# Mutational analysis of a nanobody designed against a DUF6883 domain-containing protein

Target, a bacterial DUF6883 domain-containing protein: MKLPNAEQLVVGREKIEDYLLNPTHRYGASKAHCFGQFGFRAEHWELLAQSLREHGQLHEVTKVKQSVFGPRYEVDGTLPAPDGRTPRVRTVWQHDRGQQLAPRLVTAYPLEEVEP

Starting nanobody, numbered sequentially along the chain: DVQLVESGGGLVQPGGSLRLSCAASGRISSRYALGWFRQAPGKEREFVVAISRGGIIYDAVSLEGRFTISRDNAKNTVYLQINSLRPEDTAVYYCASILENDYDDDSDDGEIGYWGQGTLVTVSS

Predicted structure:
């Protein structure tokens, strides 16, 4: 199965700039290191954002977790990167209970160790 | 520590309205939404509605929009407006802090940090 309303997936600028590509973020620093090694840069945040939206559109849901806030979806698959690699990445999406038409990105991370 | 204190419960007739309040003592981490659960006699406690610090609202669809949550961050208080009350809304209403984990899919997302002691709402049949 695919994410609901996948054509309208939400990836916020703050999620990219302040977390996934922010090497000083408490929870995001290791992710920023990994995505940076693949060639993603904060000054071009739009490229990672679009790549993650396309990842959520292309690949199938591998896990659904229920919560009081609504379902969370895990999506595993390849993410083409600026440095030419295609790492396997997990994207995690939240479909907020009651209010939103499409899931929003919670987090993303490589499924395997990054080789320099 | 944080204490959550509910108020505003009481006896009302069907079709009536109530406004519940939940005042938090102490500082609530930005990782917590504030929300409401309810427990009817003989039933399990169920989620009603929550609001994040940033104003995102999560509500139970089965409540048909009759429950409106708002938050006053300066007063550290959340409010629940309950309209068009029905006998099945009779319950103890609990305020809760609910962990939001917007950075990982960690299993602690949705865990309760603190519970209030509850306020009784009775809708006459």
């Amino acid at each position: 199965m695919k994410l609901p309303n996948a054509e309208q997936l939400v990836v916020g600028r703050e999620k990219i700039e302040d977390y996934l590509l922010n090497p000083t973020h408490r929870y995001g620093a290791s992710k920023a290191h990994c995505f940076g090694q693949f060639g993603f840069r904060a000054e071009h945040w739009e490229l990672l954002a679009q790549s993650l939206r396309e990842h959520g559109q292309l690949h199938e849901v591998t896990k659904v977790k229920q919560s009081v806030f609504g379902p969370r979806y895990e999506v595993d698959g390849t993410l083409p990167a600026p440095d030419g690699r295609t790492p396997r990445v997990r994207t995690v999406w939240q479909h907020d209970r009651g209010q939103q038409l499409a899931p929003r990105l919670v987090t993303a991370y490589p499924l395997e160790e990054v080789e320099p | 520590d944080v204490q959550l204190v509910e108020s505003g419960g009481g006896l009302v007739q069907p079709g009536g309205s109530l406004r519940l309040s939940c005042a938090a003592s102490g500082r609530i981490s930005s990782r917590y939404a504030l929300g409401w659960f309810r427990q009817a006699p003989g039933k399990e406690r169920e989620f009603v509605v929550a609001i994040s610090r940033g104003g995102i609202i999560y509500d139970a669809v089965s409540l048909e929009g009759r429950f409106t949550i708002s938050r006053d961050n300066a007063k550290n208080t959340v409010y629940l407006q309950i309209n068009s009350l029905r006998p099945e809304d009779t319950a103890v209403y609990y305020c809760a802090s609910i962990l939001e984990n917007d950075y990982d899919d960690d299993s602690d997302d949705g865990e309760i940090g603190y519970w209030g002691q509850g306020t009784l709402v009775t809708v006459s049949s």

All structures are computer models, and the binding effects are predicted from them rather than measured.

## Trial 1: S107D

Variant S107D is predicted to preserve affinity. In the binder's CDR3, Ser107 only grazes target Lys65, whereas Asp107 packs against it and forms a salt bridge. Binder Asp109 also gains a hydrogen bond to target Ser67, but binder Asp105 loses its packing on target Val92, which may offset these gains. The starting design remains the incumbent.

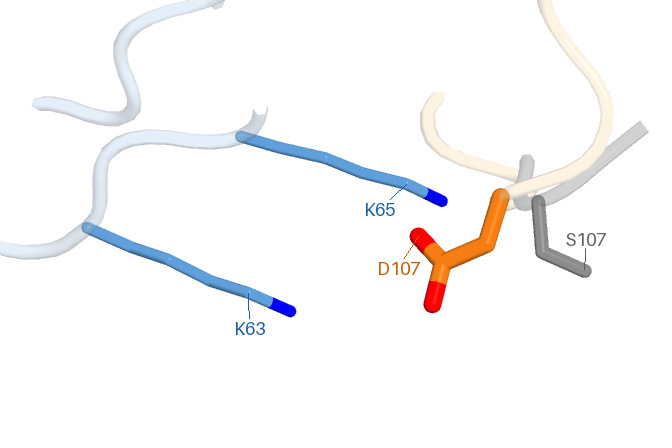
S107D near target Lys63 and Lys65, with the old side chain gray, the new one orange and target residues blue. Here and below, any dashes link polar atoms that lie close in one sampled model; the text counts only contacts that most of the models share.

## Trial 2: A33I, L99W, D104S

Following A33I, L99W and D104S, the complex shows severely impaired predicted binding. In the incumbent, Ala33 of CDR1 packs on target Phe69, Leu99 of CDR3 skims the same ring, and Asp104 makes a backbone hydrogen bond to target Arg72. The larger side chains may crowd Phe69, but the variant cannot be placed reliably and no single mutation can be blamed.

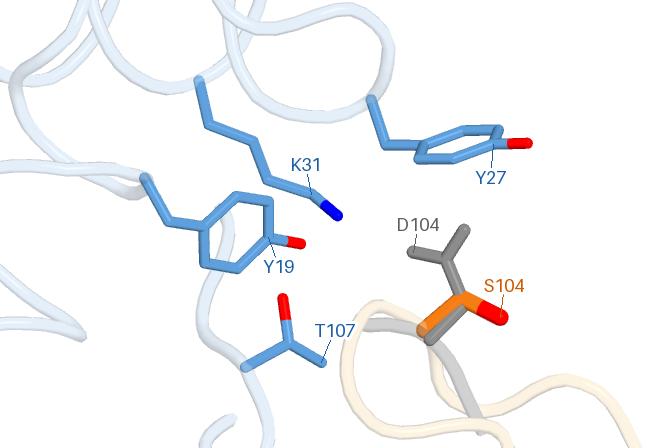
D104S with target Tyr19, Tyr27, Lys31 and Thr107.

## Trial 3: N101Y, Y103R

The complex bearing N101Y and Y103R is expected to be far looser than the incumbent's. In CDR3, Asn101 makes a backbone hydrogen bond to target Arg72, while Tyr103 packs against target Tyr19, His25 and Tyr27. The variant has no dependable binding geometry, and this trial cannot separate the two changes.

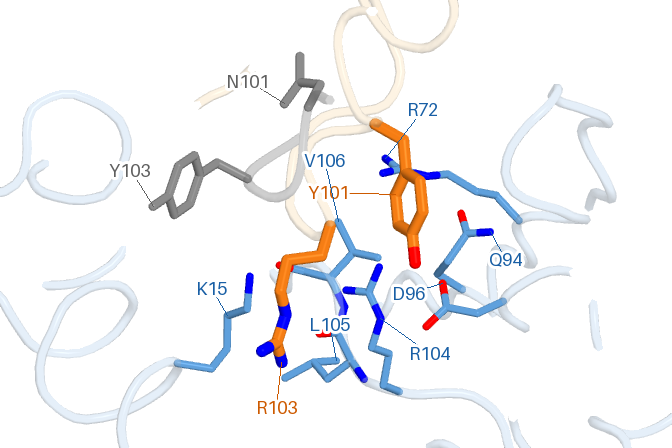
N101Y and Y103R, laid onto the earlier design's pose, with target Lys15, Arg72, Gln94, Asp96 and Arg104.

## Trial 4: Y58T

If Y58T is tested, it is predicted to come out behind the incumbent. Binder Tyr58, in CDR2, rests on target Phe69 and Asp96. Threonine is probably too short to cover that surface, although the variant's placement is too uncertain to confirm this.

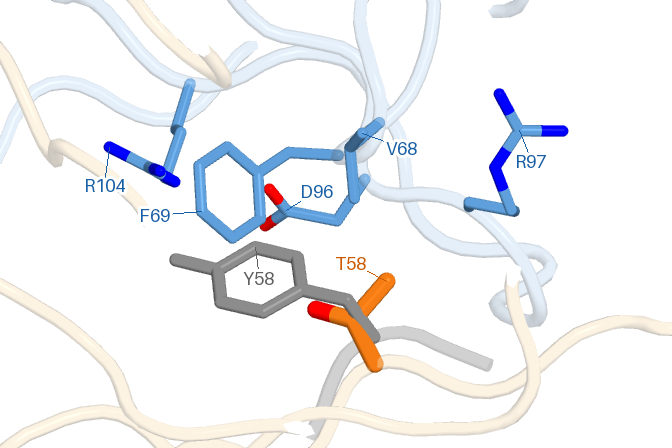
Y58T with target Val68, Phe69, Asp96 and Arg97.

## Trial 5: E100R, D109G

The pair E100R and D109G gives a much looser binder in the prediction, with no reliable bound arrangement. Both original CDR3 residues pack on target Phe69, and Asp109 also forms a salt bridge with target Arg72. Removing that acidic partner and adding positive charge near a basic surface are both plausible causes.

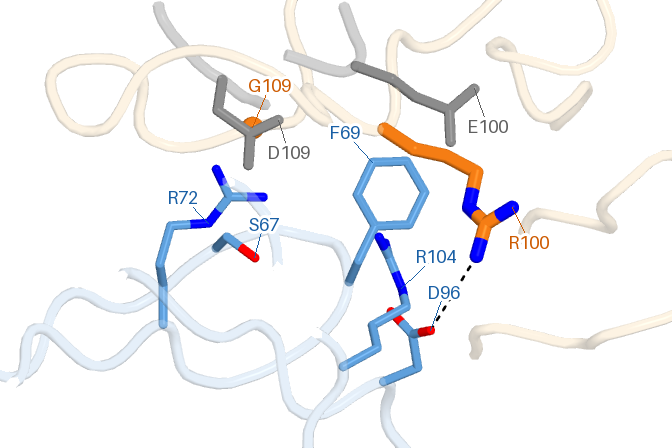
E100R and D109G with target Ser67, Phe69, Arg72 and Asp96.

## Trial 6: I57Y, D106N

The binder with I57Y and D106N is expected to bind about as avidly as the incumbent. In CDR2, Ile57 lightly touches target Arg97 and Gln99, and Tyr57 makes a backbone hydrogen bond to Gln99. Binder Tyr58 gains packing on Arg97, while position 106 of CDR3 stays marginal to target Lys65. The added contacts bring no clear benefit, and neither mutation is kept.

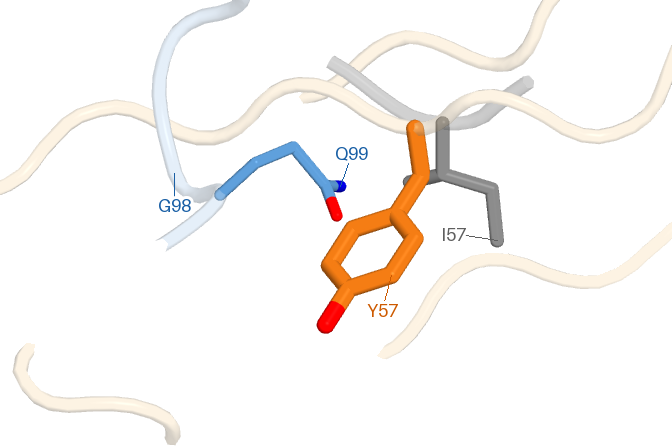
I57Y with target Gly98 and Gln99.

## Trial 7: Y103R

Variant Y103R is predicted to lower affinity sharply, and its position on the target becomes uncertain. Binder Tyr103 makes a backbone hydrogen bond to target Tyr19 and sits among the rings of Tyr19, His25 and Tyr27. A flexible, charged arginine probably fits this aromatic cluster poorly. This mutation alone is enough to account for trial 3, leaving the effect of N101Y unknown.

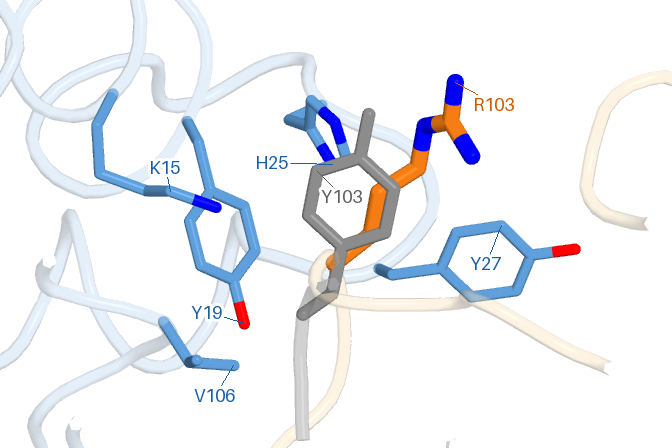
Y103R with target Lys15, Tyr19, His25 and Tyr27.

## Trial 8: Y58W, S107D

Following Y58W and S107D, the complex shows greatly improved predicted binding. Binder Trp58 keeps the tyrosine's packing on target Phe69 and Asp96, extends it to Arg97 and adds a hydrogen bond to Asp96. The indole offers both a broader face and an NH donor.

Binder Asp107 forms a salt bridge with target Lys63 and a backbone hydrogen bond with Lys65, though it lies near the like-charged Glu74. Binder Asp104 loses its backbone bond to target Arg72. Because S107D alone is neutral in trial 1, Trp58 is the likelier source of the gain. Both mutations enter the new incumbent.

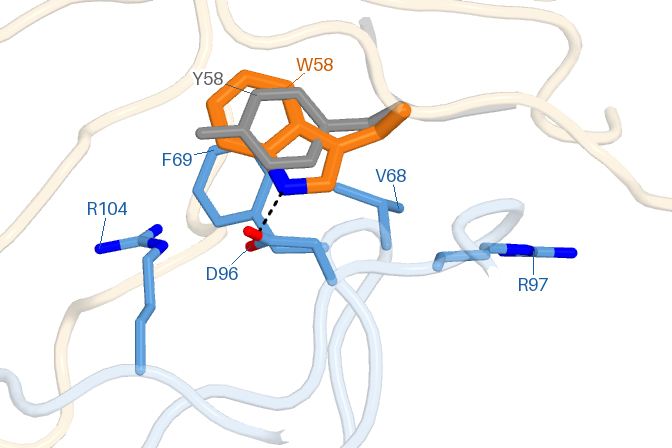
Y58W with target Val68, Phe69, Asp96 and Arg97.

## Trial 9: D109E

The complex bearing D109E is expected to be looser than the incumbent's. Binder Glu109 retains the aspartate's packing on target Phe69 and Arg72 and its salt bridge with Arg72, so the contacts do not explain the loss. The longer side chain may be harder to accommodate.

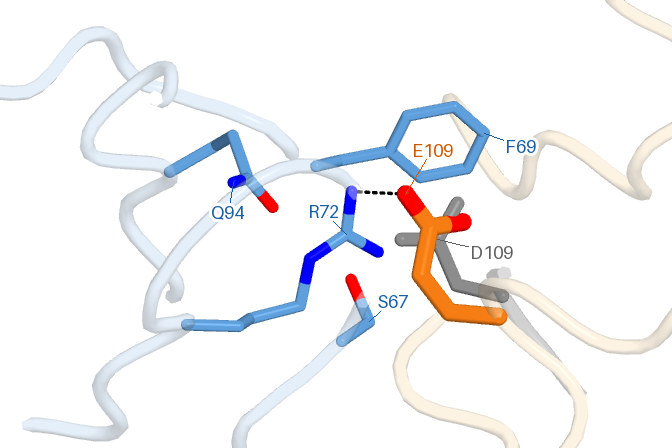
D109E with target Ser67, Phe69, Arg72 and Gln94.

## Trial 10: W58V, D104L, G110W

If W58V, D104L and G110W are tested together, they are predicted to fall far behind the incumbent. Valine lacks the reach of binder Trp58 and cannot replace its hydrogen bond to target Asp96. In CDR3, Asp104 only brushes target Tyr27 and Lys31, and Gly110 skirts target Ser67, Val68 and Phe69, where a tryptophan might not fit. No trustworthy complex emerges to distinguish these effects.

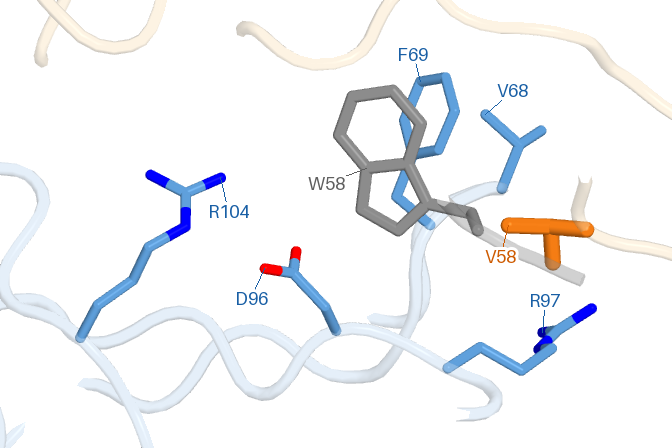
W58V with target Val68, Phe69, Asp96 and Arg97.

## Trial 11: W58Y, D104M

The combination of W58Y and D104M yields a much looser predicted binder with an unresolved binding mode. It gives up the indole that hydrogen-bonds to target Asp96 and removes a negative charge from CDR3. The first change reverses the likely gain of trial 8, but the second may also contribute.

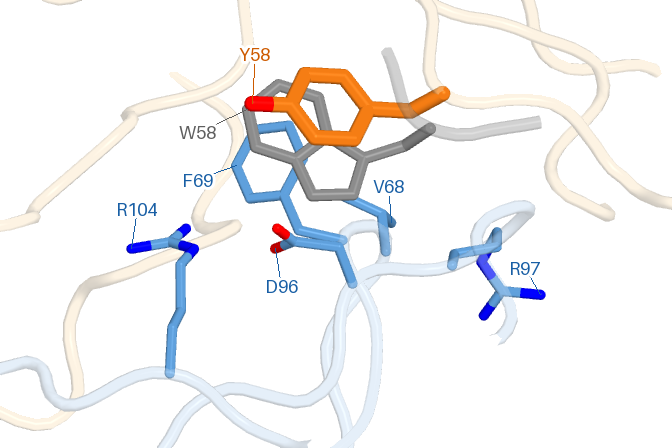
W58Y with target Val68, Phe69, Asp96 and Arg97.

## Trial 12: L99K

The binder with L99K is predicted to bind more avidly than the incumbent, and replaces it. Both Leu99 and Lys99 make only glancing contact with target Phe69, so the interface offers no direct explanation. A charged side chain may suit this peripheral CDR3 position better than a hydrophobic one.

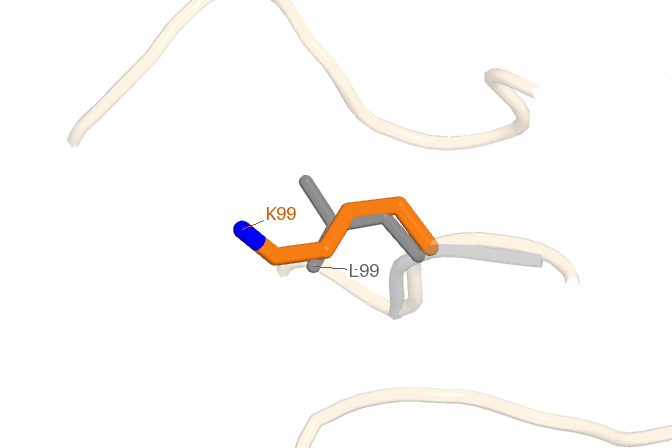
L99K, with no target residue close enough to be drawn.

## Trial 13: G54D, W58Y, K99L

The variant combining G54D, W58Y and K99L is predicted to have much lower affinity. Binder Tyr58 still packs on target Phe69 and Asp96, but lacks the tryptophan's hydrogen bond to Asp96 and its contact with Arg97. Neighboring binder Asp59 loses its backbone pairing with Arg97.

Position 54 of CDR2 has no steady target contact, and position 99 stays peripheral. New CDR3 hydrogen bonds to target Lys65, Ser67 and Arg72 do not compensate. Undoing two earlier changes probably explains the decline, though G54D is not tested alone.

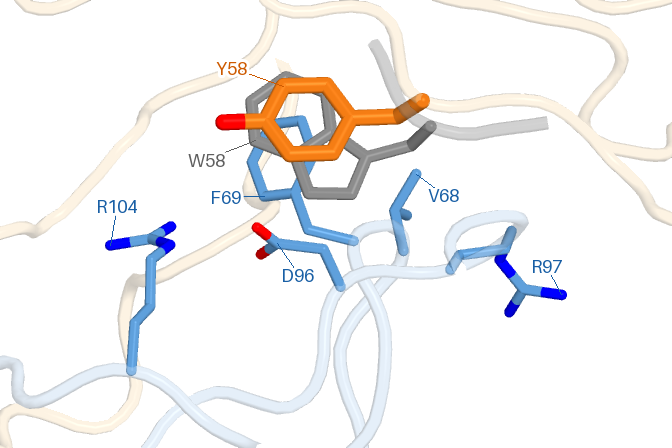
W58Y with target Val68, Phe69, Asp96 and Arg97.

## Trial 14: I56Y, K99R, E100I

Following I56Y, K99R and E100I, the complex shows improved predicted binding, and all three mutations are carried forward. In CDR2, Ile56 hardly reaches target Asp96 and Arg104, whereas Tyr56 hydrogen-bonds to Asp96 and packs on Asp96 and Gln99. Binder Ile100 keeps the packing on target Phe69 with a nonpolar side chain that may suit the ring better, and Arg99 remains marginal.

Elsewhere, binder Asp109 gains a hydrogen bond to target Ser67, and Trp58 loses its packing on target Arg97. Tyr56 shows the clearest change in contacts, but its contribution is not isolated.

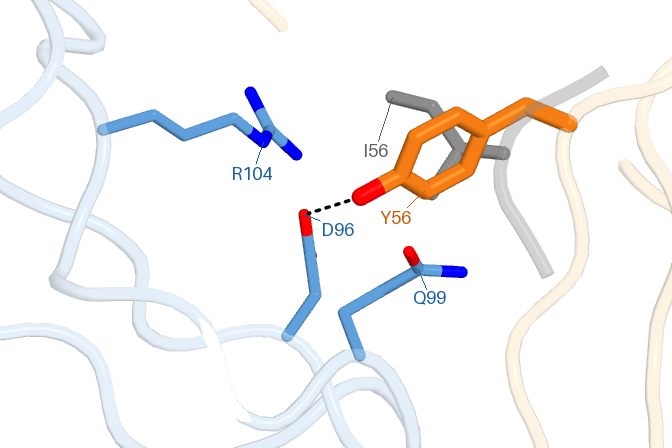
I56Y with target Asp96, Gln99 and Arg104.

## Trial 15: I57D, I98L, D104L

The complex bearing I57D, I98L and D104L is expected to be far looser than the incumbent's. Binder Asp57 keeps the backbone bond to target Gln99 and adds a further hydrogen bond, while Leu98 of CDR3 preserves packing on target Val68 and Phe69.

The largest change is at binder position 104. In this incumbent, Asp104 forms salt bridges with target Lys65 and Arg72 and packs on Val92, despite the nearby Glu74. Leu104 instead rests on target Tyr27. Losing the charge pairs is a plausible cause, and new polar contacts from binder Asp102 and Tyr103 do not make up the deficit.

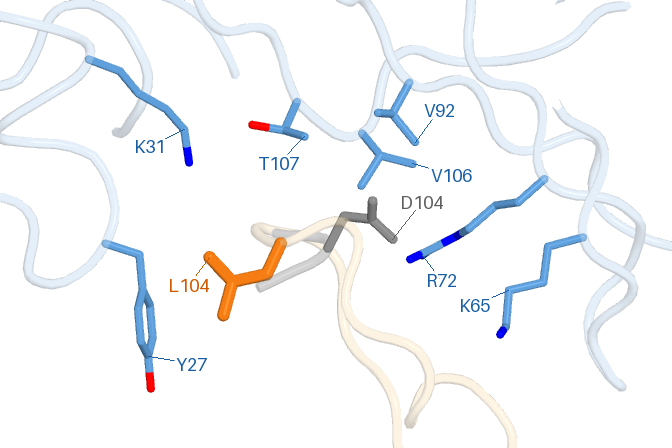
D104L with target Tyr27, Lys65, Arg72 and Val92.

## Trial 16: W58Y

If W58Y is tested alone, it is predicted to come out far behind the incumbent. Binder Tyr58 keeps contact with target Phe69 but loses both the packing and the hydrogen bond to Asp96. Other binder contacts also disappear: Ala33 with target Phe69, Phe47 with Arg97, and Ile57 with Gln99. Gains at binder Val61, Asp102 and Tyr103 are insufficient. This reversion isolates the value of Trp58 and suggests that it helps seat the surrounding interface.

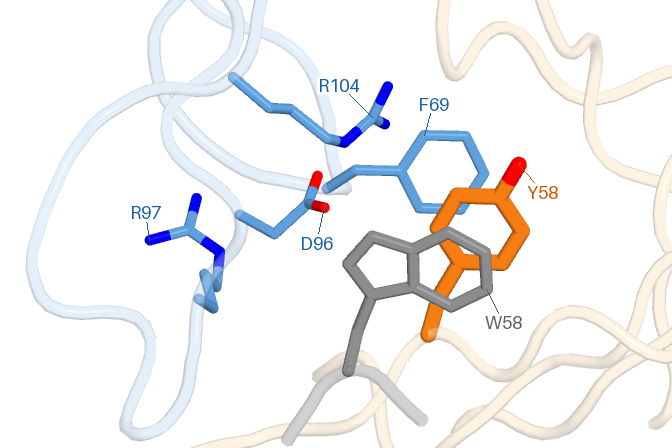
W58Y with target Phe69, Asp96, Arg97 and Arg104.

## Final design and requirements of the target

The best design is that of trial 14, which carries I56Y, Y58W, L99R, E100I and S107D. Its interface is modelled with confidence, and it is predicted to bind far better than the starting nanobody.

Final sequence: DVQLVESGGGLVQPGGSLRLSCAASGRISSRYALGWFRQAPGKEREFVVAISRGGYIWDAVSLEGRFTISRDNAKNTVYLQINSLRPEDTAVYYCASIRINDYDDDDDDGEIGYWGQGTLVTVSS

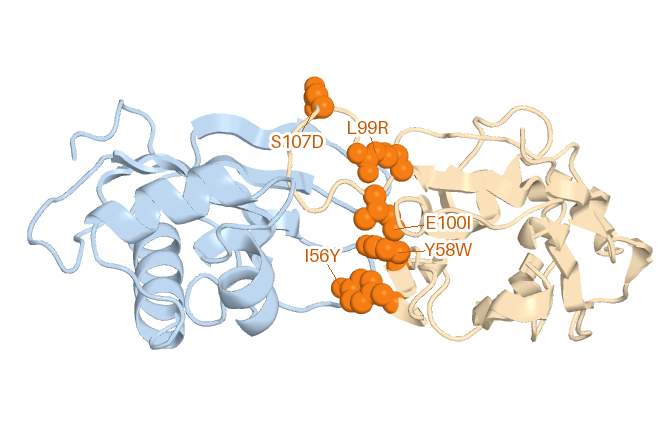
The final complex, with the target pale blue, the binder pale orange and side chains that differ from the start as orange spheres.

The predictions favor a nonpolar surface around target Val68 and Phe69, supplied by binder Ala33, Phe37, Phe47, Trp58, Ile98 and Ile100. Beside it, target Asp96 is best served by aromatic hydrogen-bond donors: tryptophan at binder position 58 and, less certainly, tyrosine at 56. Binder residues 57 and 59 add backbone bonds to the target's Arg97–Gln99 loop.

In CDR3, the models favor Tyr103 against target Tyr19, His25 and Tyr27, and a basic residue over leucine at peripheral position 99. Aspartates at binder positions 104, 107 and 109 complement target Lys65 and Arg72, although Asp107 alone brings no predicted gain.

The clearest changes to avoid are a smaller side chain at binder position 58, arginine at 103 and glutamate at 109. Removing the charge at 104 or 109 also appears unfavorable, but is tested only alongside other mutations.